The binder in this example, a nanobody of 116 residues, covered a patch of strands and neighboring loops on a bacterial PilZ domain-containing protein. The strands offered aromatic and aliphatic side chains to pack against, while the loops added acidic groups able to accept hydrogen bonds. Every structure described here, and every effect on binding, was predicted by computation rather than measured.

Target sequence: MASESADIDRRGQKRYIMREGTYAFLRPPSNKIGQIIDISMSGLAFCYFSTNGASRDAQGLDLLVEEGLCLENIPYTTVNDFVLPNEQPFSQITMRRRCIKFGPLSVKHKQHLQQLIERYGCEA

Starting nanobody: EVQLVESGGGLVQAGGSLGLSCSASGLVLLILFTGWYRQAPGKQREFVARISNGGSTYYADTVKGRFTISRDNAKNTVYLQMNSLKPEDTAVYYCSSLTYDAETYWGQGTLVTVSS

This is the structural model for those sequences.
Amino acid sequence: MASESADIDRRGQKRYIMREGTYAFLRPPSNKIGQIIDISMSGLAFCYFSTNGASRDAQGLDLLVEEGLCLENIPYTTVNDFVLPNEQPFSQITMRRRCIKFGPLSVKHKQHLQQLIERYGCEA
Amino acid sequence: EVQLVESGGGLVQAGGSLGLSCSASGLVLLILFTGWYRQAPGKQREFVARISNGGSTYYADTVKGRFTISRDNAKNTVYLQMNSLKPEDTAVYYCSSLTYDAETYWGQGTLVTVSS
């Protein structure tokens, strides 16, 4: 009796708000961890702290959860990166939001990404 | 740089309670996680509990329901309340922090002994 709402996506990708406890790791040389804010099968946004402007891009991206590494070495490109308001007094640390688009995903990456979204994603 | 100092270790009878503290100093705003690990004689160091800068907690199955991790941001201190202690909980307990720059810091450890 409950009707299924068909989510006919432009570009085919539903976006999920992520619960606390999921993180993106920009691999060396960037070497930054940030909290994932939202995610889809095509990309994600995360927030991170920096002391010296926008972090450099990395060779790959890892996704982490509280239990440890979830996905490793995902290819990506940065779509946007900007400063957010910083409420930390006496700090040279800025908070930034980075939006990224995944590159080509392997079958294994897609499977694990779907599982991550199912476990930690919330209705937007 | 982050420095971590544990306190609160000691001798306690089985079934008793003990609270540990981990005081952080230095660039504490960069801390993403702080947690506790323990190492019994002759065993590998094992995860006990951790808390994120947002307050999310995670526990090893062996301590879930008996141990509680918490923090006081004003004092830059993380606590581990250990209740219903067992002889198997005897170990050196280490505080550890992971930062947004993916650096891991460790304290020197504090000994907890649980006697029958």
């Amino acid at each position: 009796m409950a009707s299924e709402s068909a989510d006919i996506d432009r570009r085919g990708q539903k976006r999920y708000i992520m619960r606390e406890g999921t993180y993106a790791f920009l691999r060396p040389p960037s070497n930054k961890i940030g909290q994932i804010i939202d995610i889809s099968m095509s990309g994600l946004a995360f927030c991170y702290f920096s002391t010296n402007g926008a972090s450099r891009d990395a060779q790959g991206l890892d996704l982490l959860v509280e239990e440890g590494l979830c996905l490793e070495n995902i290819p990506y490109t940065t779509v946007n990166d900007f400063v957010l308001p910083n409420e930390q007094p006496f700090s040279q640390i800025t908070m930034r939001r980075r939006c990224i688009k995944f590159g080509p995903l392997s079958v294994k990456h897609k499977q694990h990404l779907q599982q991550l979204i199912e476990r930690y994603g919330c209705e937007a | 740089e982050v420095q971590l100092v544990e306190s609160g270790g000691g001798l306690v009878q089985a079934g008793g309670s003990l609270g540990l503290s981990c005081s952080a100093s230095g660039l504490v705003l960069l801390i993403l996680f702080t947690g506790w690990y323990r190492q019994a004689p002759g065993k590998q160091r094992e995860f006990v509990a951790r808390i994120s800068n947002g307050g999310s907690t995670y526990y090893a199955d062996t301590v879930k329901g008996r141990f509680t991790i918490s923090r006081d941001n004003a004092k830059n201190t993380v606590y581990l309340q250990m209740n219903s202690l067992k002889p198997e909980d005897t170990a050196v307990y280490y505080c550890s922090s992971l930062t947004y720059d993916a650096e891991t810091y460790w304290g020197q450890g504090t000994l907890v002994t649980v006697s029958s």

Residues are numbered sequentially along each chain, without an antibody numbering scheme. At the start, the binder's CDR1 loop laid hydrophobic side chains against target Tyr23, Ile33 and Ile93. CDR2 faced the target's Glu20, Glu66 and Glu67, and CDR3 ran along the strand bearing Asn31, Lys32 and Ile33. Each trial was made on the current lead, the best design up to that point, which was initially the starting nanobody.

Trial 1 combined R50V and G55L in CDR2. Binder Arg50 had lain against target Glu66 and hydrogen-bonded to its backbone, whereas Gly55 had no regular partner. The calculation disfavored the pair, and no reliable binding position emerged. Valine cannot donate a side-chain hydrogen bond, which may have mattered, although leucine could also have strained the loop.

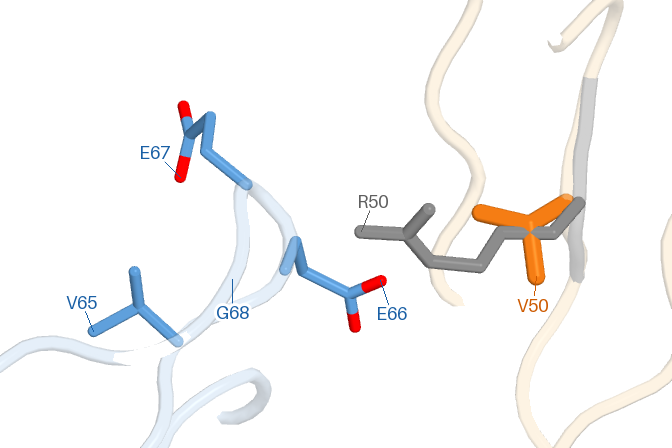
R50V overlaid on the earlier design's pose near target Glu66 and Glu67, with the old side chain gray, the new one orange and target residues blue. The close-ups each come from a single predicted structure, whose polar contacts are dashed; a bond that most other predictions lack is treated as absent in the text.

Trial 2 made the single change L32Y in CDR1, where leucine had packed against target Tyr23 and Ile33. Predicted affinity fell, and the variant could not be placed with confidence. A rigid ring with a polar tip probably fitted this hydrophobic spot less well than an aliphatic chain.

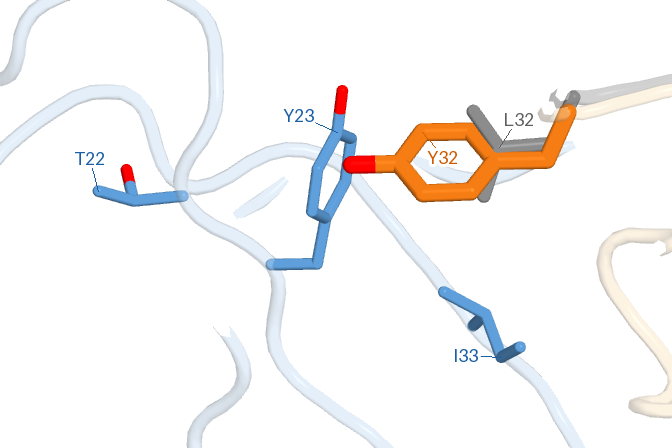
L32Y overlaid on the earlier design's pose beside target Tyr23 and Ile33.

Trial 3 paired L29N with S56Y. Binder Leu29 had rested on target Gln88 and Ile93, and Ser56 had hydrogen-bonded to target Glu20. The variant was predicted to bind more weakly, with its orientation uncertain. Either a loss of hydrophobic surface in CDR1 or the bulk of tyrosine in CDR2 could have been responsible.

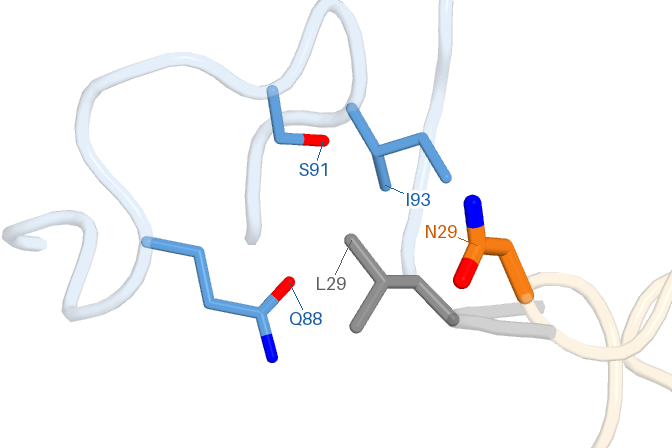
L29N with target Gln88, Ser91 and Ile93.

Trial 4 introduced G55H and A102H. Binder Gly55 made no lasting contact, while Ala102 in CDR3 sat against target Phe25 and Ile33. The calculation disfavored this design and left its placement unresolved. An imidazole ring may have been too large for a space occupied by a methyl group, though replacing the flexible glycine could have contributed.

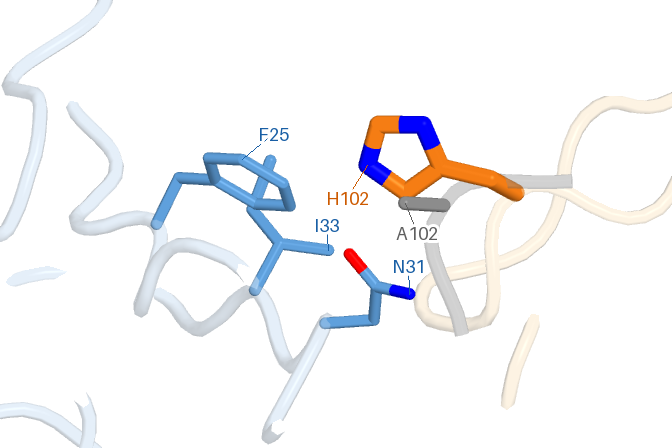
A102H with target Phe25, Asn31 and Ile33.

In trial 5, F33Y and A102S each added a hydroxyl group. Binder Phe33 had touched target Tyr23 and Glu66, and Ala102 had touched Phe25 and Ile33. Predicted affinity dropped, and no dependable complex was obtained. Burying a hydroxyl without a partner costs the hydrogen bonds it made with water, a penalty that might have applied at either position.

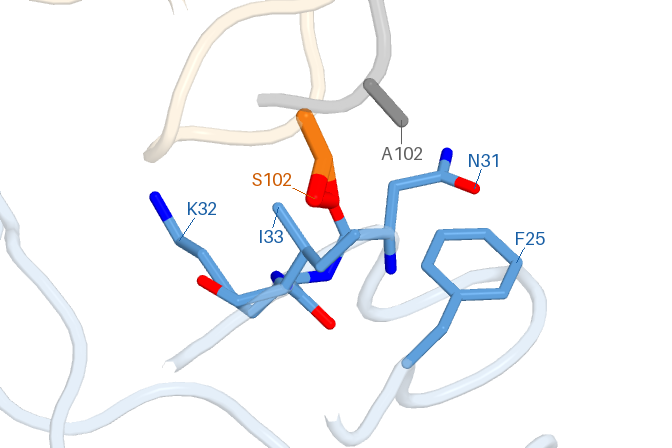
A102S with target Phe25, Asn31, Lys32 and Ile33.

Trial 6 joined L32F to D101S. Binder Leu32 had contacted target Tyr23 and Ile33; Asp101 had formed a salt bridge with target Lys32 and a backbone hydrogen bond to Asn31. Weaker binding was predicted, without a trustworthy arrangement of the chains. Serine gave up the negative charge, and phenylalanine may have shared tyrosine's difficulty in fitting at position 32.

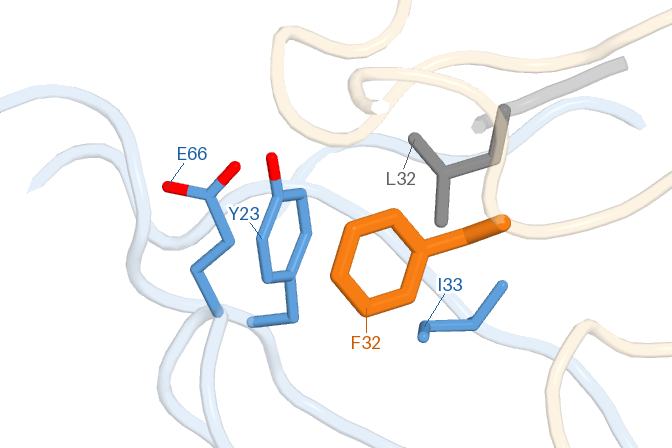
L32F with target Tyr23, Ile33 and Glu66.

Trial 7 tested L30P and A102G. Binder Leu30 had packed on target Ile93, and Ala102 on Phe25 and Ile33. The changes were disfavored by the calculation, and the binding mode was unclear. Proline restricts a backbone and glycine loosens one, so altered loop shapes may have compounded the loss of nonpolar surface.

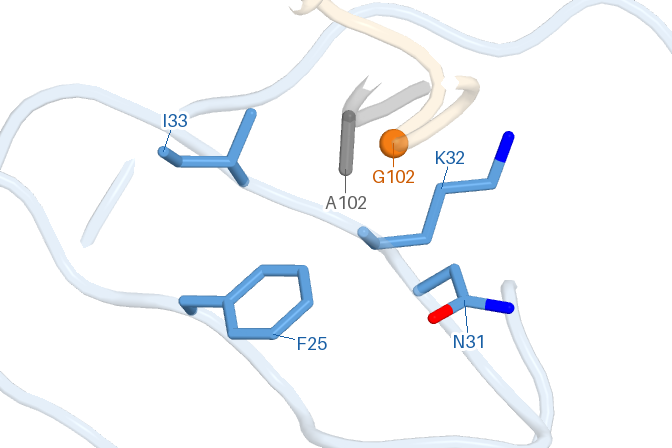
A102G with target Phe25, Asn31, Lys32 and Ile33.

Trial 8 placed two aspartates, F33D and T99D. Binder Phe33 had lain against target Tyr23 and Glu66, while Thr99 only grazed target Ile33. Predicted affinity declined, and the nanobody found no well-defined position. Exchanging a ring for a carboxylate near the target's Glu66 plausibly traded packing for repulsion, but the second change was not tested separately.

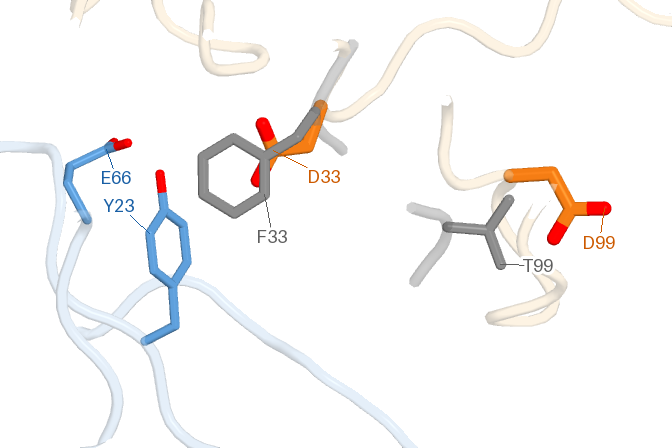
F33D and T99D overlaid on the earlier design's pose near target Tyr23 and Glu66.

Trial 9 combined L29N with E103M. Binder Leu29 had contacted target Gln88 and Ile93, and Glu103 in CDR3 had just brushed target Asn31. This variant was predicted to bind more weakly, and its contacts could not be assigned reliably. Two disfavored designs now shared L29N, suggesting, without proving, that position 29 needed a nonpolar side chain.

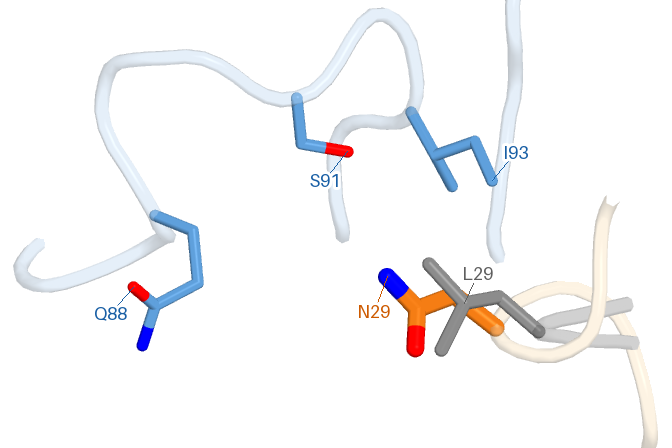
L29N beside target Gln88, Ser91 and Ile93.

Trial 10 made G54N and Y100V. Binder Gly54 had only marginal contact with target Glu20. Tyr100 had packed on target Phe49 and joined Ile33 through a hydrogen bond between backbones. The calculation disfavored the combination and gave no convincing complex. Valine could in principle keep the backbone bond but might not reach Phe49; the effect of the asparagine could not be separated.

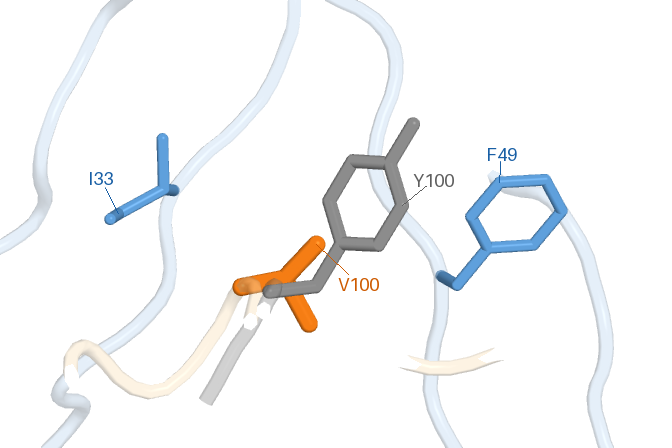
Y100V overlaid on the earlier design's pose near target Ile33 and Phe49.

Trial 11 paired L29D with Y100F. Binder Leu29 had touched target Gln88 and Ile93, and Tyr100 had engaged Ile33 and Phe49. Predicted affinity fell, with the docking geometry in doubt. Phenylalanine preserved the ring, so the charge placed beside the target's Ile93 seemed the likelier cause.

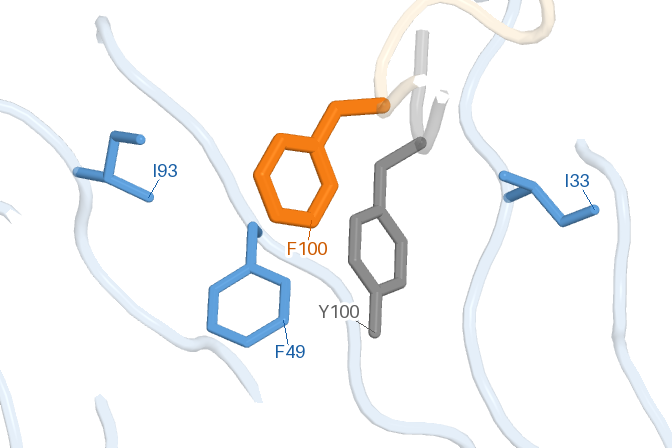
Y100F with target Ile33, Phe49 and Ile93.

Trial 12 changed the same positions with L29H and Y100R, replacing the leucine against target Gln88 and Ile93 and the tyrosine against Phe49. The design was predicted to bind more weakly and lacked a settled orientation. Both replacements brought more polar groups to largely hydrophobic partners, and either may have been costly.

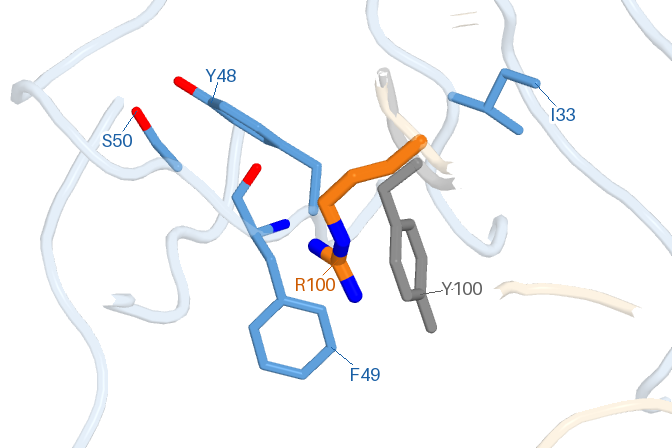
Y100R overlaid on the earlier design's pose near target Ile33, Tyr48 and Phe49.

Trial 13 introduced L30S and D101Q. Binder Leu30 had rested on target Ile93, and Asp101 had paired with target Lys32 and bonded to Asn31. The calculation disfavored the variant, whose interface remained uncertain. Serine offers little surface for packing and neutral glutamine cannot form a salt bridge, so both changes were plausible causes.

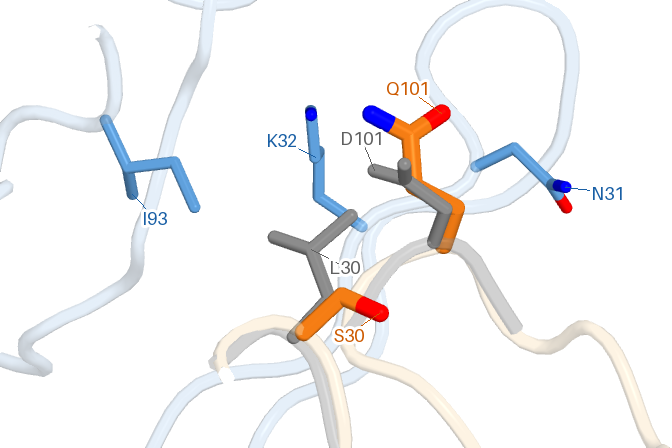
D101Q and L30S overlaid on the earlier design's pose near target Asn31, Lys32 and Ile93.

Trial 14 combined S56N and Y100F. Binder Ser56 had hydrogen-bonded to target Glu20, while Tyr100 had packed on Phe49 and bonded to the Ile33 backbone. Predicted affinity rose, and this design became the current lead. Asn56 now lay against target Glu66 and hydrogen-bonded to it. Phe100 kept the backbone bond and packed on target Tyr23, Ile33 and Phe49.

The interface also shifted elsewhere. Binder Ser52 and Tyr58 gained hydrogen bonds to target Glu66, and Leu30 reached Phe49. Binder Leu29 lost contact with target Ile93, Phe33 with Tyr23, and Asp101 its backbone bond to Asn31. More donors around the glutamate and a fully nonpolar ring on the hydrophobic patch probably outweighed these losses, though neither change could be credited alone.

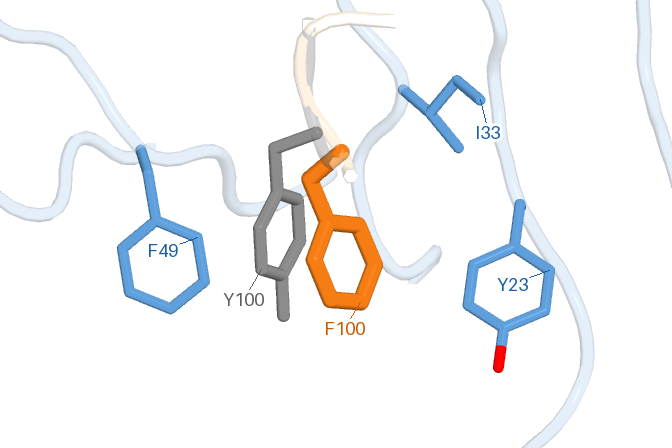
Y100F with target Tyr23, Ile33 and Phe49.

Trial 15 made G54N alone, at a CDR2 glycine that had no consistent target contact in the current lead. The variant was predicted to bind much more tightly and was carried forward. Asn54 packed against target Glu20 and hydrogen-bonded to both Tyr23 and Glu66. Its amide apparently filled an unused space and linked two polar partners. The same change had been part of the disfavored pair in trial 10, on a different background and alongside Y100V, showing how a combination can hide a useful substitution.

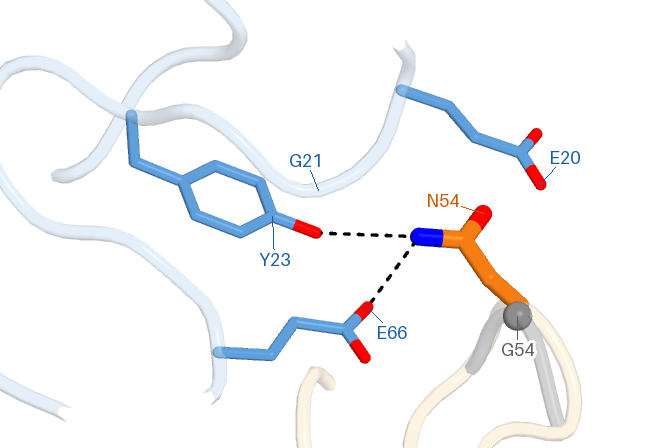
G54N with target Glu20, Gly21, Tyr23 and Glu66.

Trial 16 tested L29I and L32M in CDR1. Binder Leu29 by then rested on target Phe49, and Leu32 still touched Tyr23 and Ile33. The calculation favored the pair, which entered the current lead. Ile29 contacted target Phe90 as well as Phe49, while Met32 kept the leucine's partners. Binder Leu27 also gained contact with target Phe90, Asn53 bonded to Tyr23, and Asn56 packed against Glu66. Reshaping the side chains while keeping them nonpolar probably improved the fit, with flexible methionine settling where rings had seemed unsuitable. Their separate contributions remained unknown.

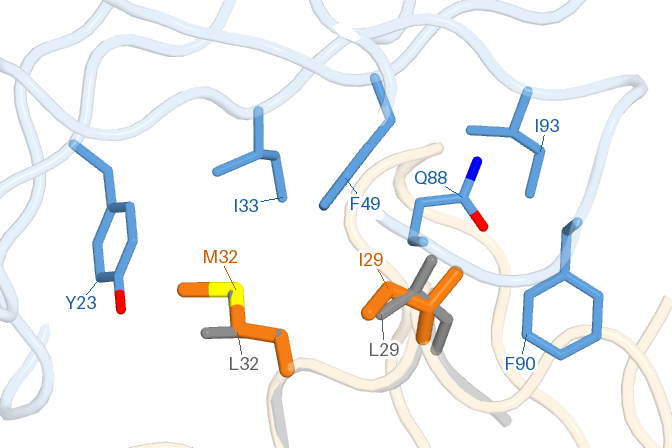
L29I and L32M with target Tyr23, Ile33, Phe49, Phe90 and Ile93.

Trial 17 paired F33N with S52R. Both original binder residues had packed on target Glu66, and Ser52 had also hydrogen-bonded to it. Predicted affinity fell sharply, and no credible placement was found. Although arginine complements glutamate in charge, it may have crowded a site already ringed by donors, and removing the phenyl ring may have left a gap.

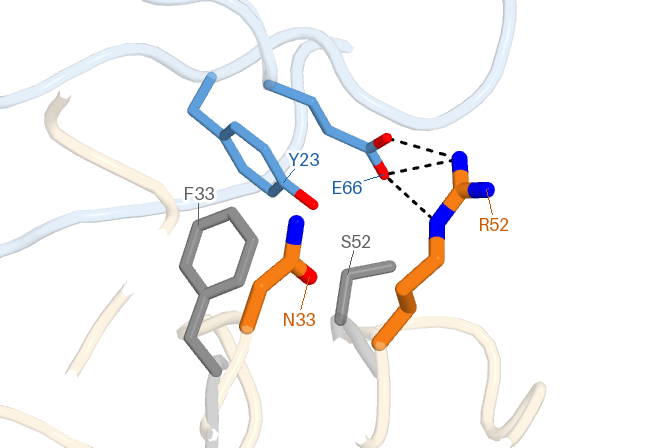
S52R and F33N with target Tyr23 and Glu66.

Trial 18 combined L27F and S52D. Binder Leu27 in CDR1 had packed on target Phe90 and Ile93, and Ser52 had contacted and bonded to Glu66. The variant was predicted to bind far more weakly, with no secure binding geometry. Aspartate probably replaced a hydrogen bond with repulsion between like charges, though the larger ring at position 27 may also have fitted poorly.

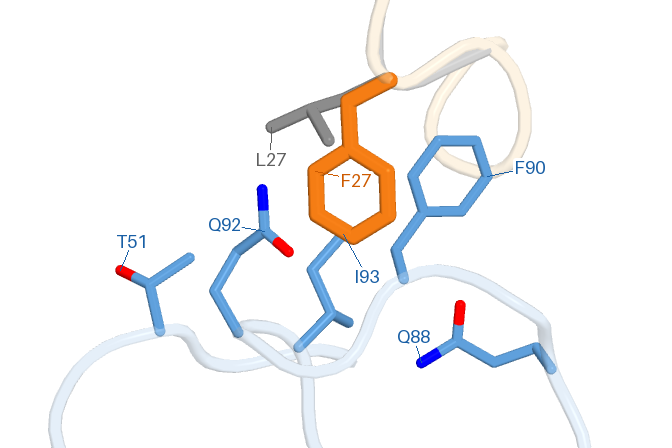
L27F overlaid on the earlier design's pose near target Gln88, Phe90 and Ile93.

The best design was therefore that of trial 16, carrying L29I, L32M, G54N, S56N and Y100F. Its interface was modelled with confidence, and it was predicted to bind much more tightly than the starting nanobody.

Final sequence: EVQLVESGGGLVQAGGSLGLSCSASGLVILIMFTGWYRQAPGKQREFVARISNNGNTYYADTVKGRFTISRDNAKNTVYLQMNSLKPEDTAVYYCSSLTFDAETYWGQGTLVTVSS

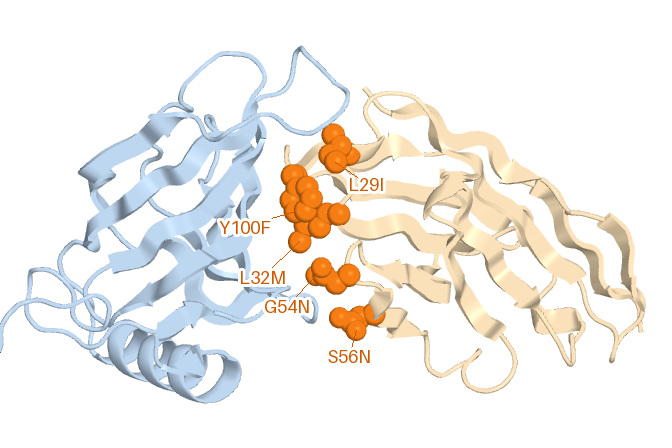
The whole final complex, with the target pale blue, the binder pale orange and side chains that differ from the start as orange spheres.

Against this target, the predictions favored nonpolar coverage of Tyr23, Ile33, Phe49, Phe90 and Ile93, supplied by aliphatic or methionine side chains at binder positions 27, 29, 30 and 32 and by phenylalanine at 100, whose backbone also bonded to target Ile33. They favored mostly neutral hydrogen-bonding groups around target Glu66 and Tyr23: binder Ser52, Asn53, Asn54, Asn56 and Tyr58, supported by Phe33 and by the bond from Arg50 to the Glu66 backbone. In CDR3, the preferred designs kept Asp101 opposite target Lys32 and the small Ala102 against Phe25.

The calculation disfavored designs with polar residues at binder positions 29 or 30, rings at 32, valine or arginine at 100, charges at 52, or replacements for Phe33, Arg50, Asp101 or Ala102. Most of those warnings came from paired changes; only the predicted cost of tyrosine at 32 and the large predicted benefit of asparagine at 54 were seen in isolation.